User: What surface does this minibinder cover on its target, a bacterial isopentenyl-diphosphate delta-isomerase?

Target: MITENPDSVILVDEDDNPAGSCEKLRAHEEGLLHRAFSIFIFNNKQELLLQKRHADKYHSPGLWSNTCCSHPRPGESTETASLRRLREEVGIDCPVTEAFVFHYRARLEGSDLVENEIDHVFTGFYDGPISYDNEEIEEVKWIGRDDLMGDLRENPGNYTIWFKIIIDKVLAYMESLPVRGNR

Starting binder: GRRSPRMSPAERKLRFARRELAELFALFLSATDPDERERVMAEAERAHADYLAALAEYFAEQQ

Predicted starting complex, target first:
Amino acid sequence: MITENPDSVILVDEDDNPAGSCEKLRAHEEGLLHRAFSIFIFNNKQELLLQKRHADKYHSPGLWSNTCCSHPRPGESTETASLRRLREEVGIDCPVTEAFVFHYRARLEGSDLVENEIDHVFTGFYDGPISYDNEEIEEVKWIGRDDLMGDLRENPGNYTIWFKIIIDKVLAYMESLPVRGNR
Amino acid sequence: GRRSPRMSPAERKLRFARRELAELFALFLSATDPDERERVMAEAERAHADYLAALAEYFAEQQ
């Protein structure tokens, strides 16, 4: 049964097995290992959809990040949660697939909060209009790979710590994919 | 028997749909022709529908 507490996260062990639930803020205050997901949406020009976090966010305000990231609720599959949040935050319904899963631990910029997450990373395709939630997102943009890598090099402080960690892994994942049907 | 594969039919469909989507995403990323990218996106939409159907079957088995 899905809980009525949307601010709860799924606690996990290092093998991603459920180990209870916890209020989201406390999990980050205590650095408790919990399940999360990150979404990277590309258009048919191969540009990545970025979001700029709203100025009122309690951590990392005003920084650029991947398309969407959040947490499955207790009893929710990570796939279902990713599709739900994609619709809620940026108004997108599109195909997504899990690219990889990894564990990371990082202190959030300028705070005592810690992300300690088994992060399920999804990629997807979408080429339509964006209708984002302006209570969570200040703006969105599509950015090509060369422009993104240049901006990360020149202005790394404009991006969230988790985006900088995850984007390197996403790019490595993409470079490892086999090329089929190329004649 | 019950000693054979431990994966249900719904789990197999879900795994195949995931694999197909990953392959289509790889084709999308490697394609240099916009028409080919559009065809891959359309195929991915159909494969994603299969994935969602398999996911629904899988959750029905958990009840």

Reply: Its two helices lie across target strands bearing Phe42, Thr97 and Phe125, neighbouring loops, and helical residues such as Glu79 and Met174. All structures and binding outcomes here come from computer prediction, not measurement.

User: What happens with binder histidine 48 to tyrosine?

Reply: Computed binding goes down sharply. His48, on the second helix, rests against target Leu83 and Pro95 and hydrogen-bonds to the Val96 backbone. The tyrosine candidate has no reliable placement, perhaps because the longer ring cannot keep that bond.

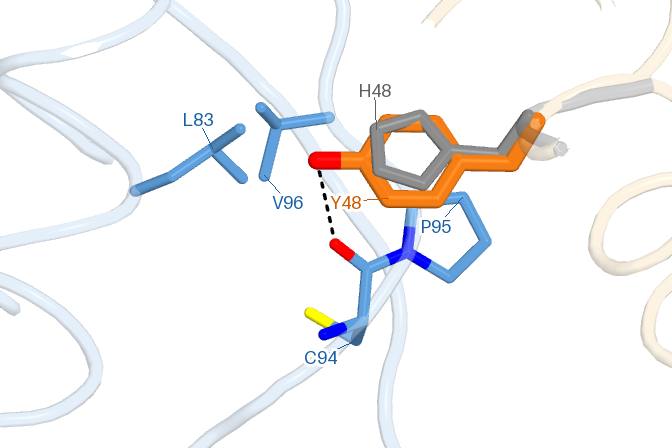
Histidine 48 to tyrosine near target Leu83, Pro95 and Val96, with the old side chain gray, the new one orange and target residues blue. The close-ups each come from a single predicted structure, whose polar contacts are dashed; the text goes by what most predictions agree on, which may be fewer bonds.

User: And phenylalanine 59 to arginine?

Reply: It comes out far behind in the prediction. Phe59, late in the second helix, leans on target Ser77. A flexible, charged chain may replace that flat ring poorly, though no dependable pose emerges to show it.

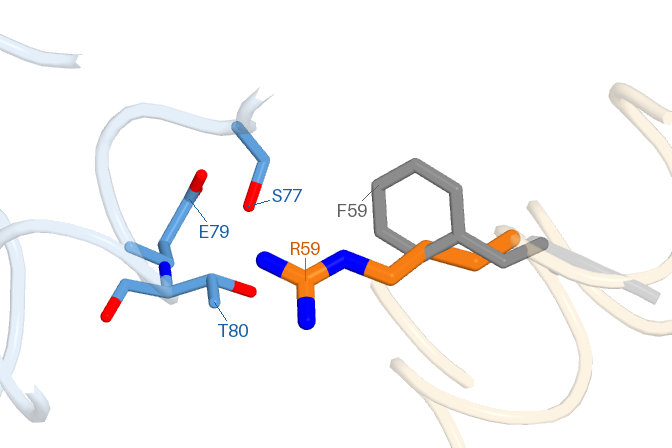
Phenylalanine 59 to arginine, overlaid on the earlier pose, near target Ser77 and Glu79.

User: What about arginine 18 to phenylalanine, arginine 37 to alanine and histidine 48 to glutamine together?

Reply: Predicted affinity is much lower, and the placement uncertain. The swaps remove Arg18's salt bridge with target Glu79 and Arg37's hydrogen bond to the target's Asn44 backbone, and alter the His48 site. Their separate effects are unknown.

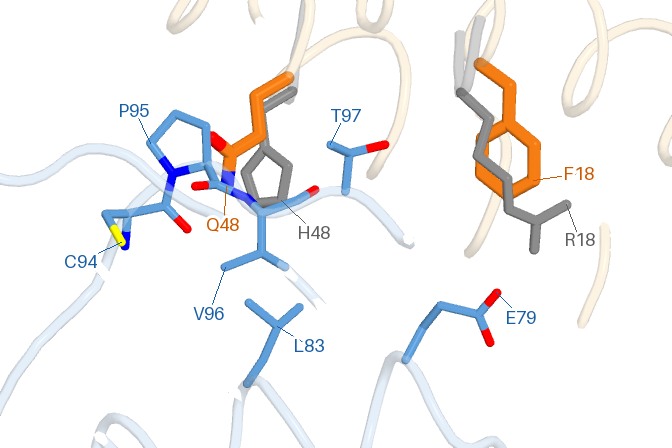
Histidine 48 to glutamine and arginine 18 to phenylalanine, overlaid on the earlier pose, near target Glu79 and Pro95.

User: How does leucine 24 to phenylalanine fare?

Reply: It is a far poorer predicted binder, with no trustworthy pose. Leu24, on the first helix, only grazes target Phe125, so contacts don't explain the drop.

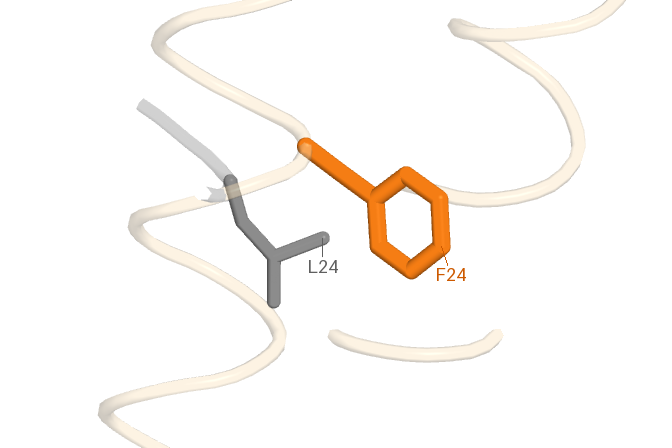
Leucine 24 to phenylalanine, with no target residue near enough to draw.

User: Suppose we combine phenylalanine 28 to arginine, arginine 37 to methionine and alanine 44 to glycine?

Reply: Computed binding falls steeply, and no clear pose remains. In the current lead, Phe28 sits against target Asn43, Asn44 and Phe125, Arg37 bonds to the Asn44 backbone, and Ala44 meets target Pro95 and Phe125. Lost packing, lost bonding or glycine loosening the helix could each contribute.

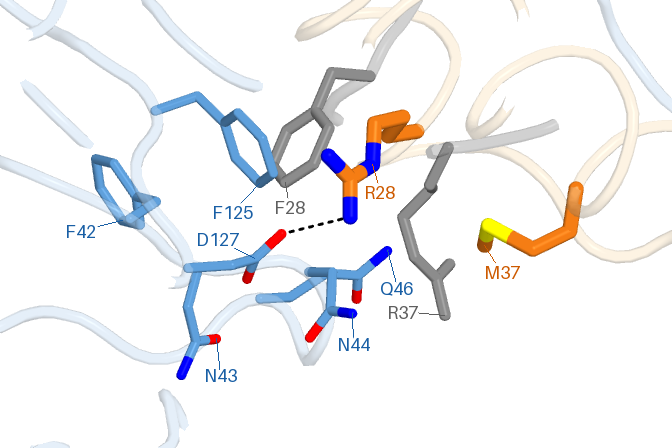
Phenylalanine 28 to arginine and arginine 37 to methionine near target Asn44, Gln46 and Phe125.

User: What does leucine 55 to phenylalanine do?

Reply: Predicted affinity is about level. Leu55, on the second helix, brushes target Glu79 and Thr80, and the ring meets them more fully. Meanwhile target Pro95 gains contact with binder Leu21 and loses it with Ala44. The swap is not kept.

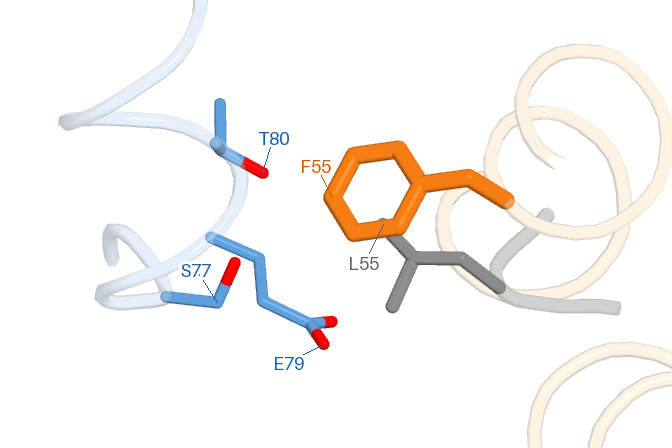
Leucine 55 to phenylalanine near target Ser77, Glu79 and Thr80.

User: And leucine 24 to valine?

Reply: This candidate comes out far behind in the prediction, without a settled pose. Since both larger and smaller replacements do badly, Leu24 may matter more for the binder's own fold than for its faint touch on target Phe125.

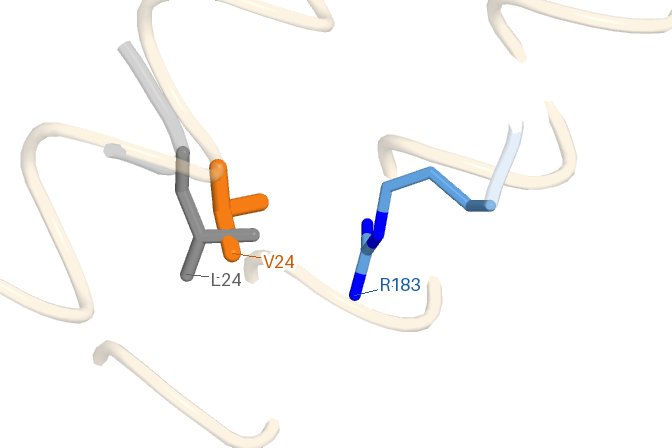
Leucine 24 to valine, with target Arg183.

User: How about arginine 18 to tyrosine?

Reply: Predicted affinity is much lower, and the binder cannot be placed reliably. Neutral tyrosine cannot reproduce Arg18's salt bridge to target Glu79, which suggests that this pairing helps anchor the first helix.

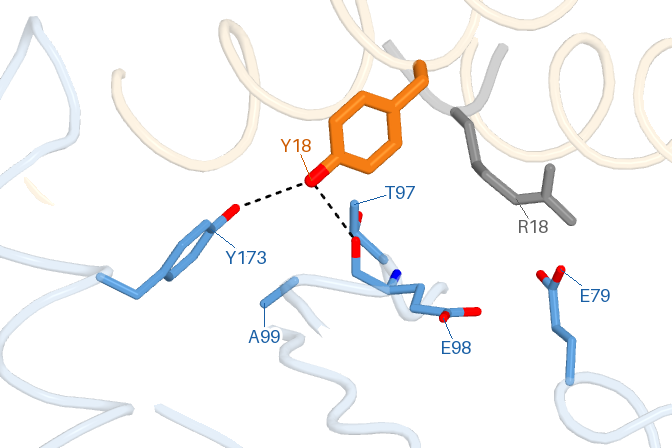
Arginine 18 to tyrosine near target Glu79, Thr97 and Tyr173.

User: What of phenylalanine 25 to tyrosine, methionine 41 to tryptophan and histidine 48 to tyrosine?

Reply: Together they make a much poorer predicted binder, of uncertain pose. Phe25 normally nestles against target Phe42, Thr123 and Phe125, while Met41 spans target Asn44, Phe125, Tyr126 and Asp127. Crowding is plausible, but Tyr48 alone already does comparable harm.

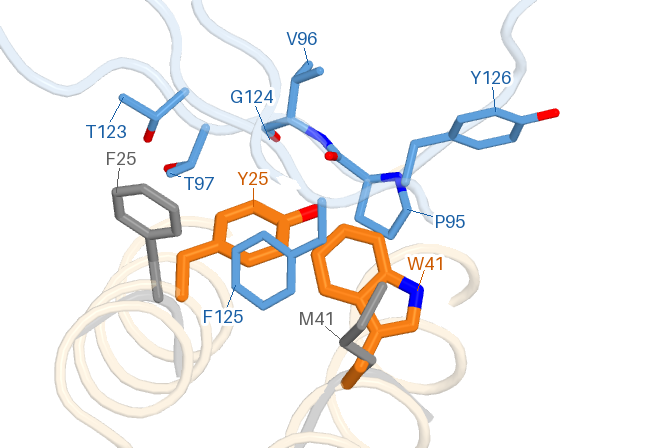
Methionine 41 to tryptophan and phenylalanine 25 to tyrosine, overlaid on the earlier pose, near target Thr123, Phe125 and Tyr126.

User: And valine 40 to alanine?

Reply: Computed binding goes down a long way, leaving no firm placement. Val40, on the second helix, hardly reaches target Phe125. Its bulk may instead support packing between the binder's helices.

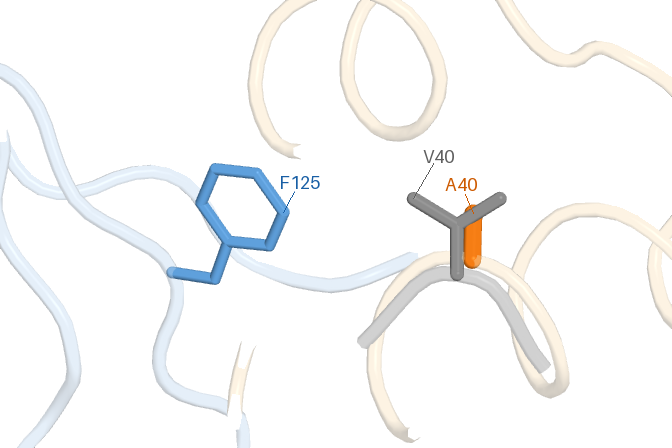
Valine 40 to alanine, overlaid on the earlier pose, near target Phe125.

User: What about arginine 18 to lysine, leucine 27 to valine and histidine 48 to phenylalanine?

Reply: The candidate comes out behind in the prediction, with a doubtful pose. Lysine keeps the charge that pairs with target Glu79 but has less reach, valine shortens a side chain resting on target Arg180, and phenylalanine cannot make histidine's hydrogen bond. No swap can be singled out.

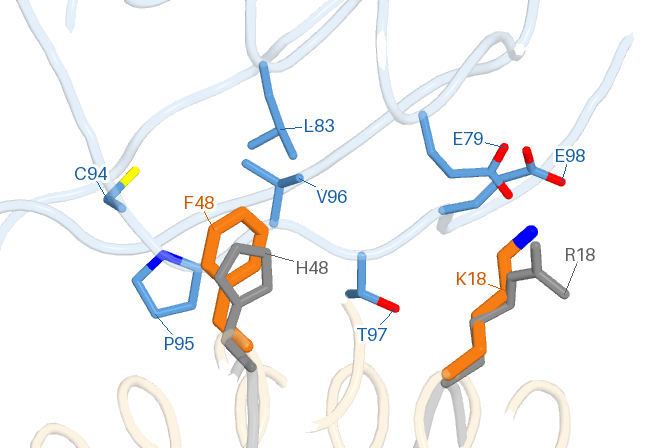
Histidine 48 to phenylalanine and arginine 18 to lysine, overlaid on the earlier pose, near target Glu79 and Pro95.

User: And glutamate 23 to aspartate, leucine 27 to alanine and phenylalanine 28 to alanine?

Reply: Predicted affinity is far lower, with no convincing pose. Glu23 has no lasting target contact in the current lead. The alanines strip away side chains that cover target Arg180, Asn43, Asn44 and Phe125, a likely but unisolated cause.

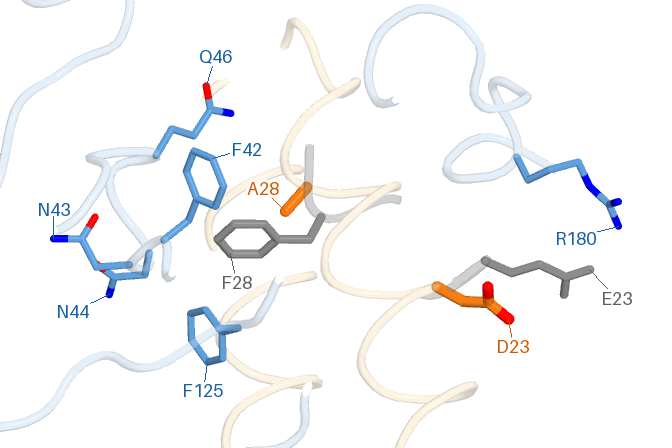
Phenylalanine 28 to alanine and glutamate 23 to aspartate near target Asn44, Phe125 and Arg180.

User: What does phenylalanine 25 to tyrosine do alone?

Reply: Computed binding drops heavily, and the placement becomes unreliable. The only addition is a hydroxyl, so the largely nonpolar site at target Phe42, Thr123 and Phe125 probably lacks room or a bonding partner for it.

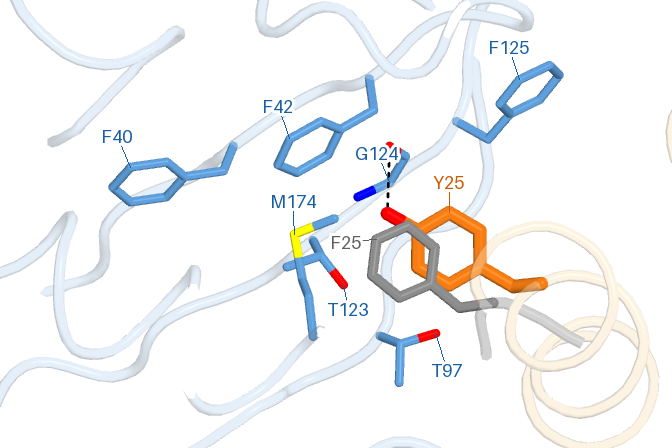
Phenylalanine 25 to tyrosine near target Phe42, Thr123 and Phe125.

User: And leucine 29 to methionine?

Reply: It comes out ahead in the prediction and becomes the current lead. Leu29, on the first helix, touches target Met174 and bonds through its backbone to target Gln46. Methionine keeps both and also settles against target Phe42 and Gln46, presumably because its unbranched chain reaches farther.

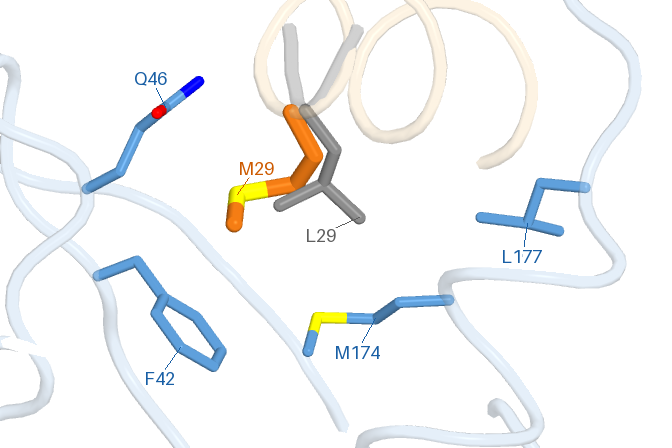
Leucine 29 to methionine near target Phe42, Gln46 and Met174.

User: What about adding alanine 22 to arginine, valine 40 to leucine and alanine 42 to arginine?

Reply: Predicted affinity is higher, so all three join Met29 in the current lead. Ala22 only skims target Thr97, whereas Arg22 hydrogen-bonds to the target's Glu98 backbone. Position 40 still just grazes target Phe125, and position 42 makes no steady contact before or after. Binder His48 also gains a hydrogen bond to target Asp93. The new bonds may help, but the credit belongs to the set.

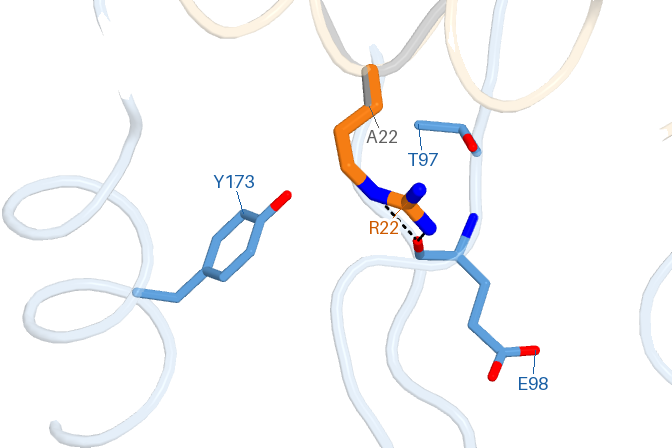
Alanine 22 to arginine near target Thr97, Glu98 and Tyr173.

User: And glutamate 45 to glutamine?

Reply: This is a better predicted binder, and the swap is kept. Both side chains, on the second helix, only brush target Pro95, so contacts don't explain the gain. Shedding a negative charge near target Asp93 and Asp127 might help.

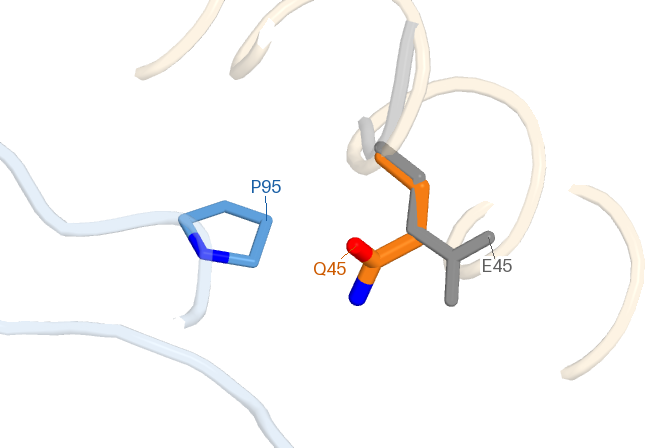
Glutamate 45 to glutamine near target Pro95.

User: Which design is best overall?

Reply: The one carrying Arg22, Met29, Leu40, Arg42 and Gln45. Its predicted binding is far better than the starting design's, with a confidently modelled interface.

Final binder: GRRSPRMSPAERKLRFARRELRELFALFMSATDPDERERLMREAQRAHADYLAALAEYFAEQQ

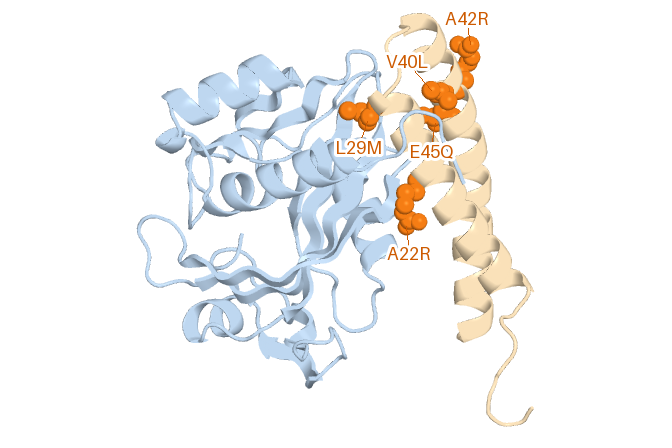
The final complex, with the target pale blue, the binder pale orange and side chains changed from the start as orange spheres.

User: So what does this target want from a binder?

Reply: The predictions favor a nonpolar centre over target Phe42, Phe125 and Met174: phenylalanine at binder position 25 and flexible methionine at 29, flanked by Phe28 and Met41, which are changed only in combinations.

Around it, they favor well-placed polar groups: Arg18 paired with target Glu79, His48 bonding to target Asp93 and the Cys94 backbone, and neutral glutamine at 45. Arg22 and Arg37 reach the target backbone at Glu98 and Asn44, though neither is tested alone.

They also favor keeping Phe59, Leu24 and a side chain larger than alanine at 40, and avoiding tyrosine at 18, 25 or 48. Extra bulk at 55 adds contact without improving predicted binding.